The target is a DUF1579 family protein from Alphaproteobacteria.

Target sequence: MFRSAAALAALALTAGAAHAQAPAASPCQGPEDRQMDFWVGDWDLEFDNPNGTVGRATNRITRDEFGDCVIAEHFEQTDIGYVGASWSVYDPQTGQWRQTWVDNAGTPFFLVGGPVEGQPHIFELRTTEPRGAQTPAMRRMIWEQVTEDSLVWRWQTEQADGSWADAWVRRYRRRG

Starting minibinder sequence: MNEQIVKNIIDLFLETADPDKSPEELLPEFLEFLKGFFPDFDKGHPSYKSVVKTFFDHVREKRS

Structure prediction before any mutation:
Amino acid sequence: MFRSAAALAALALTAGAAHAQAPAASPCQGPEDRQMDFWVGDWDLEFDNPNGTVGRATNRITRDEFGDCVIAEHFEQTDIGYVGASWSVYDPQTGQWRQTWVDNAGTPFFLVGGPVEGQPHIFELRTTEPRGAQTPAMRRMIWEQVTEDSLVWRWQTEQADGSWADAWVRRYRRRG
Amino acid sequence: MNEQIVKNIIDLFLETADPDKSPEELLPEFLEFLKGFFPDFDKGHPSYKSVVKTFFDHVREKRS
């Protein structure tokens, strides 16, 4: 049974109880949609600053705000007043994960990627454009060495020979 | 680029910086340290000049 939405809007209010409708199936329930679930949780981060001092931050990763489709990140490094956020989603049309990053200090940017072919224990997101004004280069995030309670995160810069150099290495430990 | 965040990063940098080096000698070291927080930062960045000014002003203020 089909109803014209535009033609019967007012009359549909009086007849709407005649046909119970099943709740819509939950979106984003495929195996690819679960590929970043390892990241969900509350994390304490530790890292080495370039001068040898110890940096600390927190990262809160949740999955429930947009109907379980979107991995939401709230990152905070309180000693410098830095706060950032991201939203990551699997795009079945391209087979890629897409992330948007926004923070209180710089220009937002975008990344795409997913599990690394041949190395399914490694998750990778690359910037969609080369970054940097004077020496443009692709950047990437790498999640690796994933356990139930820990992982290593890297921010890397592509080199002229196609290798990747670390700019940051952050050690995650699950809180609690 | 937020000026107060840059100042806070300068404070972290100075914790281990050589106190006998001039601000001019420290600037290249600081700029490399800052790239670790903002991977796109370089001499062509729109905030480059304001960051350099903030560095000199803040370091000189802390040393006065």

All structures and binding outcomes here were predicted from models of the interface, not measured.

The first round changed leucine 12 to valine in the binder's first helix, and this was predicted to be tolerated. Leu12 had hydrogen-bonded through its backbone to target Asn51, whereas valine only grazed target Asp79 and Ile80. The bond seemed dispensable, but with no gain, the starting design remained the parent sequence.

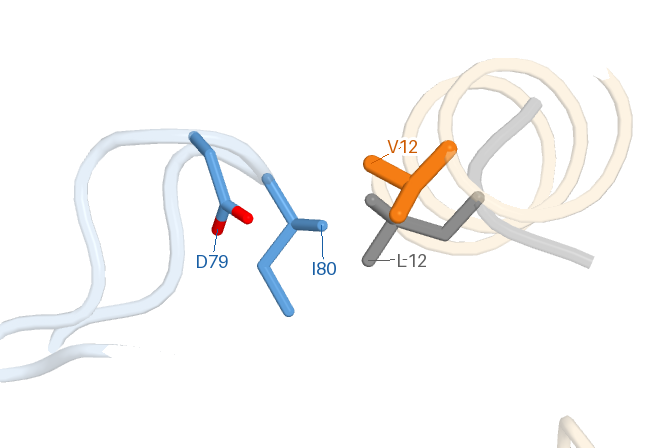
Leucine 12 to valine beside target Asp79 and Ile80, with the old side chain gray, the new one orange and target residues blue. Throughout, dashed lines are the polar contacts of just the one model drawn; the text counts only contacts that most of the models share.

Changing aspartate 42 to glutamate, in the loop after the binder's second helix, left predicted binding about the same. Glutamate kept aspartate's hydrogen bonds to the backbone of target Ala133 and Gln134 and also reached Gly132 and Thr135, while binder Leu12 lost its bond to target Asn51. Either acid apparently suited this target loop, and aspartate stayed.

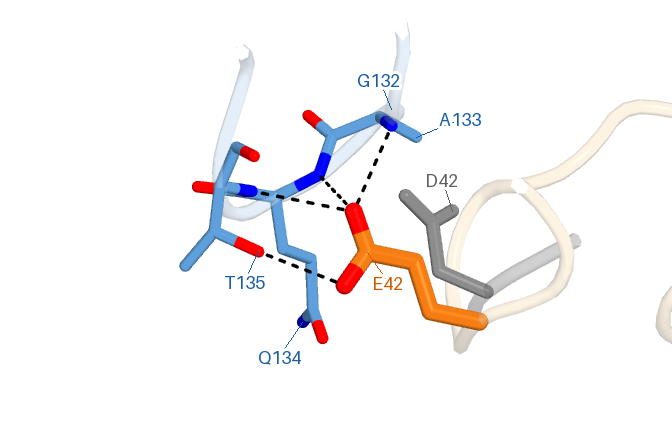
Aspartate 42 to glutamate, with target residues Gly132 through Thr135.

Proline 39 to alanine, in the same binder loop, was predicted to stabilize the complex. Alanine retained the backbone hydrogen bond to target Arg139 and packed against that arginine instead of Trp155. Binder Phe37 also gained a backbone bond to target Trp168, suggesting that removing the proline ring let this segment settle differently. This variant became the parent sequence.

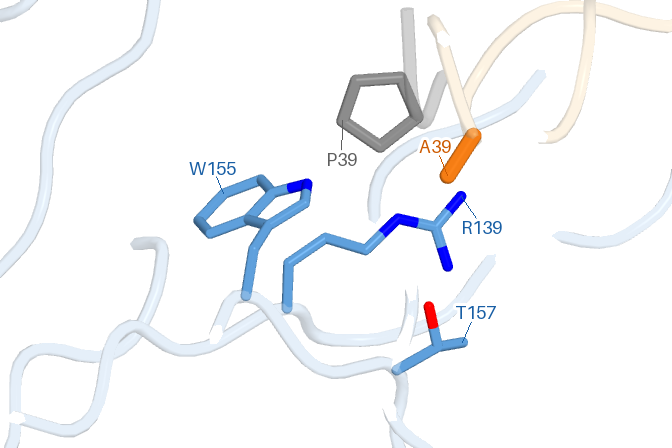
Proline 39 to alanine, with target Arg139, Trp155 and Thr157.

Next came isoleucine 5 to serine in the first helix, which was predicted to be severely damaging. Isoleucine had nestled against target Gly81, Tyr82, Asn104 and Ala105. Serine instead hydrogen-bonded to the backbone of Ile80 and Gly81, and binder Thr16 and Ala39 lost their bonds to the target. New polar contacts were probably poor compensation for buried hydrophobic surface, and the change was dropped.

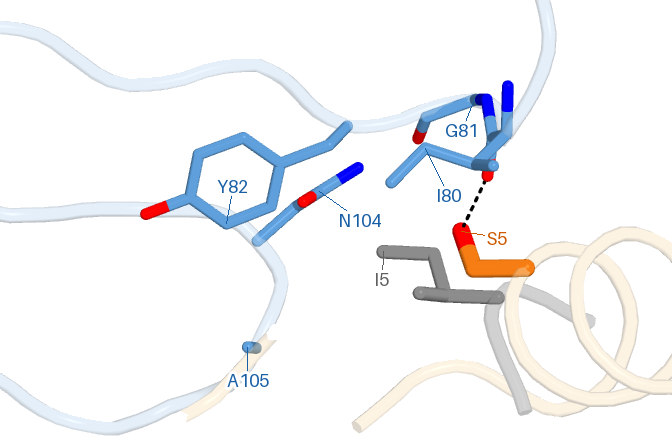
Isoleucine 5 to serine, with target Ile80, Gly81, Tyr82, Asn104 and Ala105.

One round combined leucine 12 to valine, alanine 39 to isoleucine and aspartate 42 to serine, and was predicted to destabilize the complex greatly. The original residues had engaged target Asn49 and Asn51, Arg139, and Ala133 and Gln134, respectively. The variant could not be placed reliably on the target and was discarded. Valine had been tolerated earlier, which cast suspicion on the loop changes without singling out either.

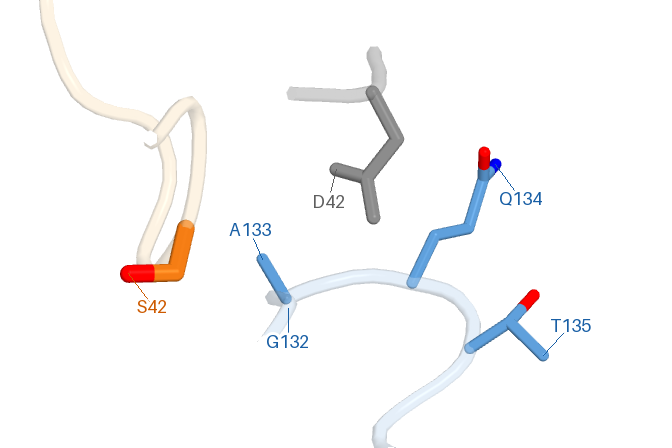
Aspartate 42 to serine near target Gly132 through Thr135, with the variant laid onto the earlier design's pose.

On its own, aspartate 42 to phenylalanine was predicted to be damaging. The ring still lay against target Ala133 and Gln134 but could not reproduce the hydrogen bonds to their backbone, and binder residues 37 and 39 lost their backbone bonds too. The site seemed to need a hydrogen-bond acceptor more than bulk, so aspartate was retained.

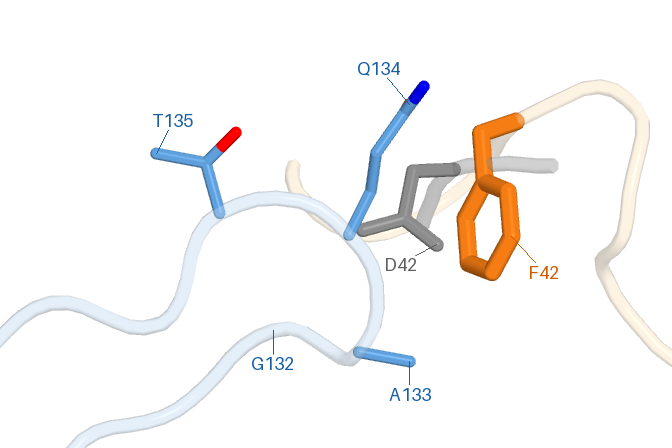
Aspartate 42 to phenylalanine, with target Gly132, Ala133, Gln134 and Thr135.

Isoleucine 5 to threonine was predicted to destabilize the complex, though less than serine had. Threonine is branched like isoleucine but smaller and polar, and it merely brushed target Ile80, Gly81 and Asn104 where isoleucine had packed closely. The trend suggested that this patch rewarded nonpolar volume, and isoleucine stayed.

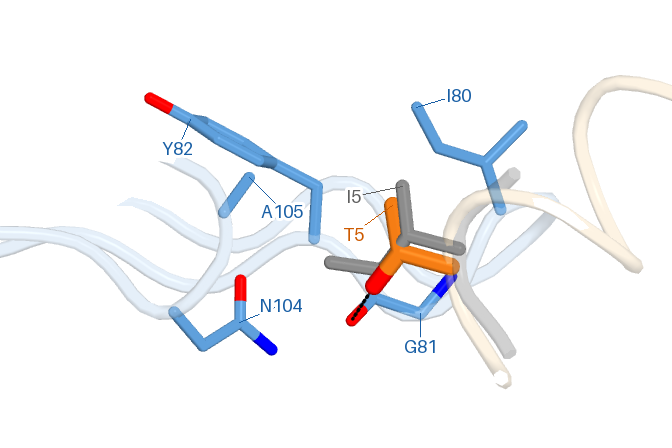
Isoleucine 5 to threonine, with target Ile80, Gly81, Tyr82, Asn104 and Ala105.

In the binder's loop, aspartate 40 to lysine was predicted to be highly damaging. Aspartate had formed salt bridges with target Arg131 and Arg139; lysine kept only the packing against Arg131. Placing a positive charge beside these arginines presumably turned attraction into repulsion, and the change was rejected.

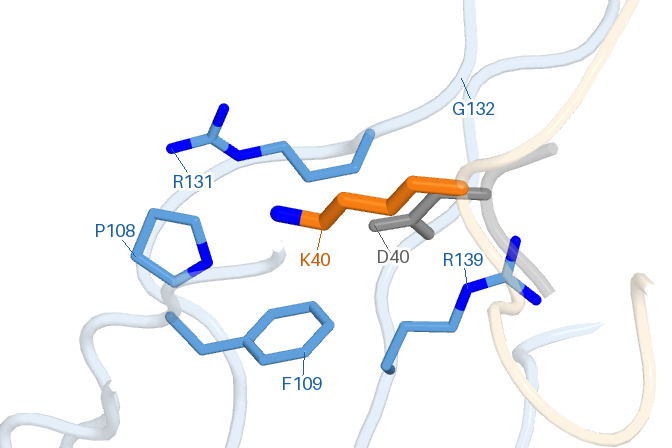
Aspartate 40 to lysine, with target Phe109, Arg131, Gly132 and Arg139.

Aspartate 40 to glutamine was also predicted to destabilize the complex, less drastically. Glutamine likewise rested on target Arg131 without the salt bridges. A neutral amide would avoid repulsion yet forfeit the attraction, so the ordering of aspartate, glutamine and lysine pointed to charge as the key property. The parent sequence kept its aspartate.

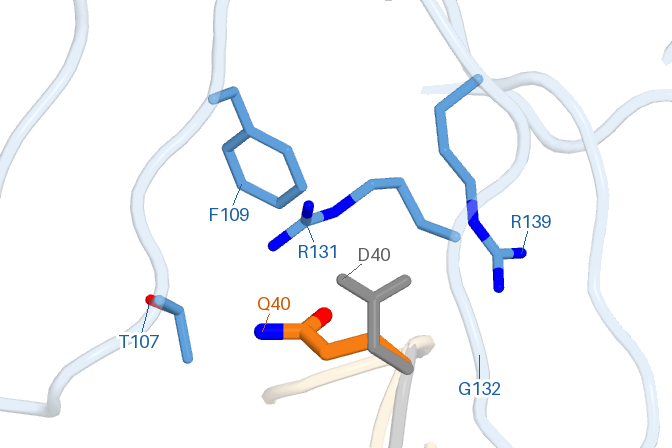
Aspartate 40 to glutamine, with target Phe109, Arg131, Gly132 and Arg139.

For leucine 12 to glycine, the predicted effect was damaging. In the parent sequence, leucine packed on target Asn49 and bonded through its backbone to Asn51, whereas glycine hardly reached Asn51. Binder Phe37 also lost its hold on target Trp168, and Ala39 its bond to Arg139. Removing the side chain may have cost both packing and helix stability, and leucine was kept.

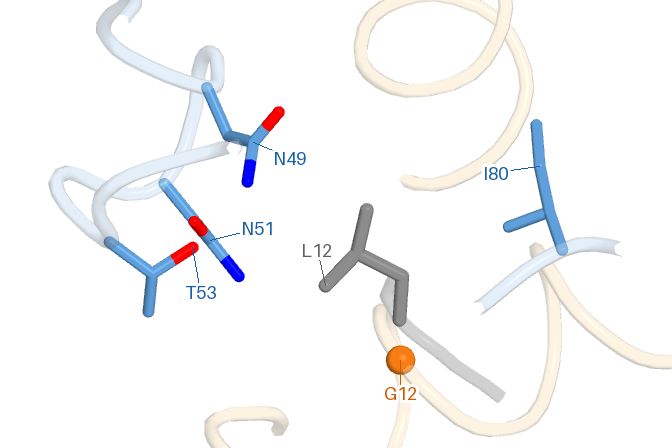
Leucine 12 to glycine, with target Asn49, Asn51, Thr53 and Ile80.

One position along the helix, phenylalanine 13 to arginine was predicted to destabilize the complex and was not adopted. Phenylalanine had only skimmed target Asn51, and arginine made no lasting contact, so the interface did little to explain the result. The ring may have supported the binder's own fold.

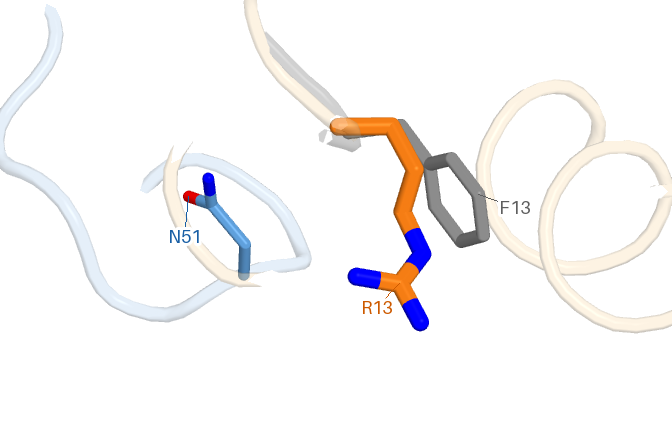
Phenylalanine 13 to arginine, with target Asn51.

Leucine 12 to tryptophan was predicted to destabilize the complex sharply. The indole reached beyond target Asn49 to Gly55, Asp79 and Ile80 and hydrogen-bonded to Thr53, but the backbone bond to Asn51 disappeared and binder Phe37 came away from target Pro50. Despite its wider reach, the ring was probably too large to fit without disturbing its neighbors, and it was abandoned.

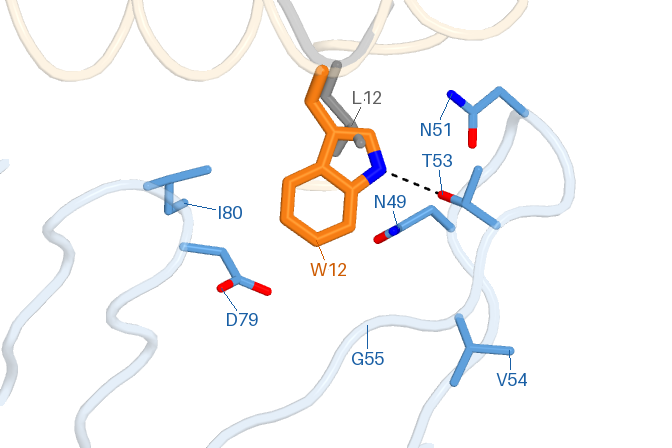
Leucine 12 to tryptophan, with target Asn49, Asn51, Thr53, Gly55, Asp79 and Ile80.

Leucine 12 to methionine was predicted to be tolerated, with no advantage over the parent sequence, which was kept. Methionine preserved the packing on target Asn49, although the backbone bonds from binder residues 12, 37 and 39 were lost. Taken with valine, glycine and tryptophan, this suggested that a medium-sized hydrophobic side chain mattered more here than any particular bond.

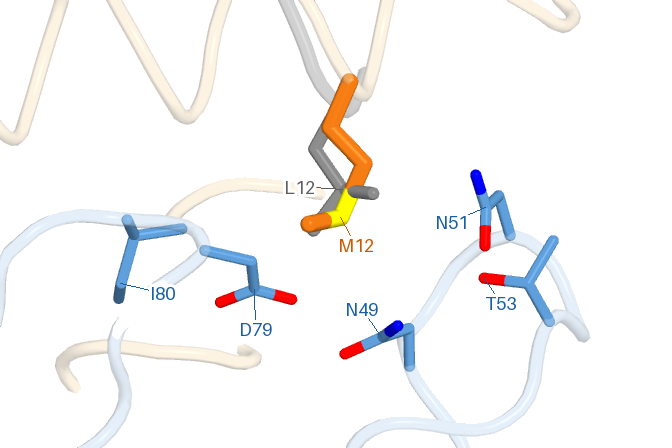
Leucine 12 to methionine, with target Asn49, Asn51, Thr53, Asp79 and Ile80.

Together, threonine 16 to tyrosine, phenylalanine 37 to valine and glycine 44 to methionine were predicted to be severely damaging. Thr16, in the first helix, had hydrogen-bonded to target Asn51; Phe37, ending the second, had covered target Asn49, Pro50, Ile80 and Trp168; and Gly44, in the loop, had just reached target Ala133. No dependable bound arrangement emerged, so the blame could not be divided, and all three changes were dropped.

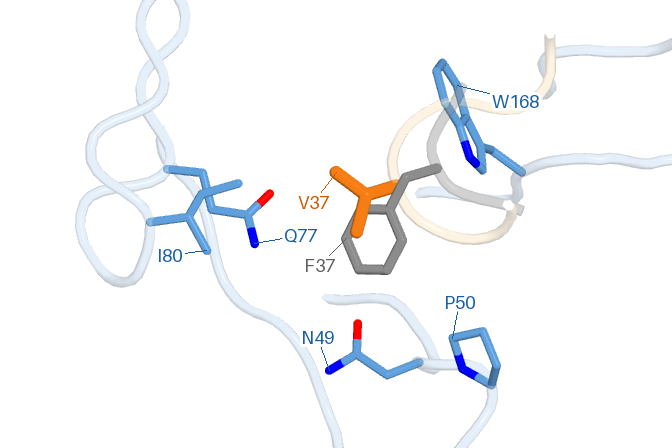
Phenylalanine 37 to valine, with target Asn49, Pro50, Gln77, Ile80 and Trp168.

Another round made leucine 12 to isoleucine, phenylalanine 13 to tyrosine and phenylalanine 37 to leucine, a set predicted to destabilize the complex. Ile12 kept the bond to target Asn51 but left Asn49, and Tyr13 remained peripheral. Leu37 held target Pro50 and Trp168 but lost Asn49, Ile80 and the backbone bond. Thinner packing overall was a plausible cause, though no change was isolated, and none was kept.

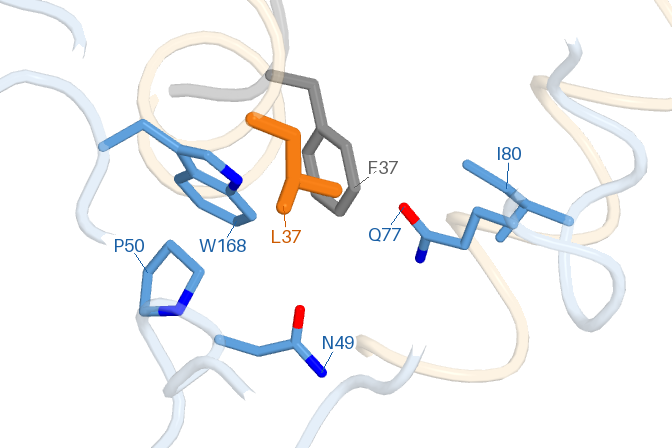
Phenylalanine 37 to leucine, with target Asn49, Pro50, Gln77, Ile80 and Trp168.

The combination of phenylalanine 37 to methionine, phenylalanine 38 to leucine and alanine 39 to glycine was predicted to be advantageous. Methionine still packed on target Asn49, Pro50 and Ile80 but released Trp168. Leu38 gave up the old ring's packing on target Tyr82 and Ala105, and both it and Gly39 touched the target only lightly. These sparser contacts did not explain the gain. All three changes entered the parent sequence.

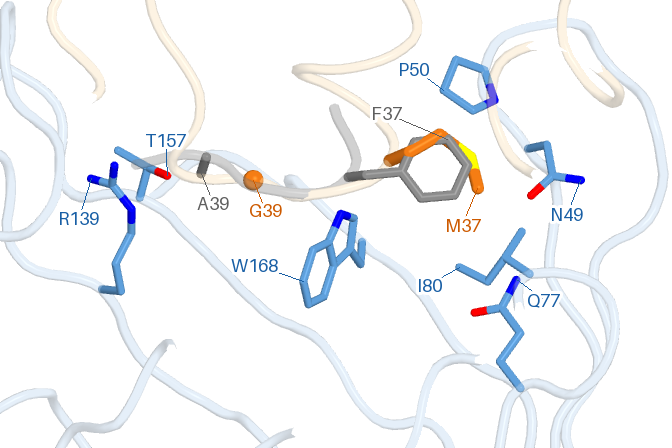
Phenylalanine 37 to methionine and alanine 39 to glycine, with target Asn49, Pro50, Ile80, Arg139 and Trp168.

Glycine 39 to proline was predicted to stabilize the complex and was carried forward. Where glycine had grazed target Arg139 and Trp168, proline bonded through its backbone to Arg139 and packed on Ala167 and Trp168. Binder Met37 gained a backbone bond to Trp168 while leaving Ile80. Proline may have stiffened the loop usefully, but since alanine had outdone it beside the original phenylalanines, its value probably depended on its neighbors.

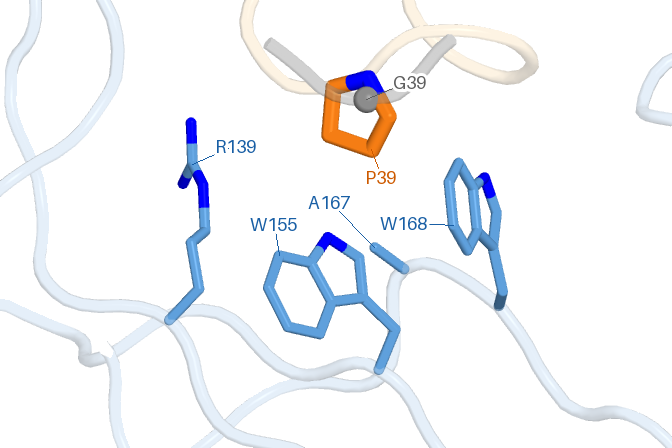
Glycine 39 to proline, with target Arg139, Trp155, Ala167 and Trp168.

That variant was the best overall, with a confidently modelled interface and much better predicted binding than the starting design. With proline restored, it differed from the start only by Met37 and Leu38, so the net gain belonged to that pair.

Final minibinder sequence: MNEQIVKNIIDLFLETADPDKSPEELLPEFLEFLKGMLPDFDKGHPSYKSVVKTFFDHVREKRS

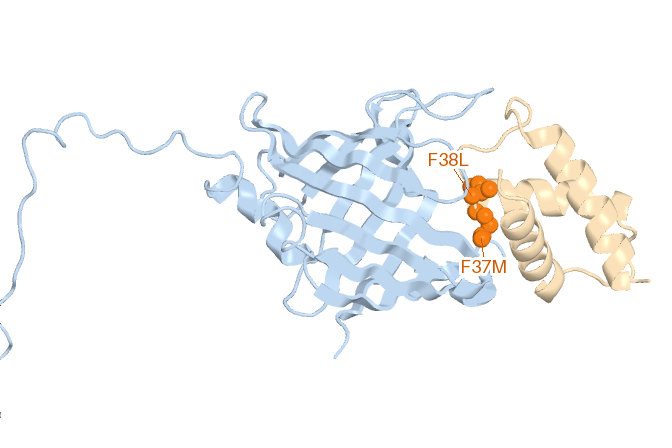
The final complex, with the target pale blue, the binder pale orange and side chains that differ from the start as orange spheres.

Against this target, the predictions favored hydrophobic packing from the binder's first helix and acidic residues in the loop after its second. Position 5 did best with isoleucine against target Gly81, Tyr82, Asn104 and Ala105, and position 12 with a medium-sized hydrophobic residue near target Asn49 and Asn51. Binder Asn8 and Ile9 on target Ile80, and Thr16 and Phe33 at target Asn51, persisted in the final model but were never tested singly.

Position 40 called for a negative charge facing target Arg131 and Arg139, and position 42 for aspartate or glutamate to bond with the backbone of target Ala133 and Gln134. Met37 and Leu38 were favored together, with Pro39 against target Trp168. The predictions argued against small polar residues at 5, glycine or tryptophan at 12, arginine at 13, a neutral or positive residue at 40, and an aromatic ring at 42.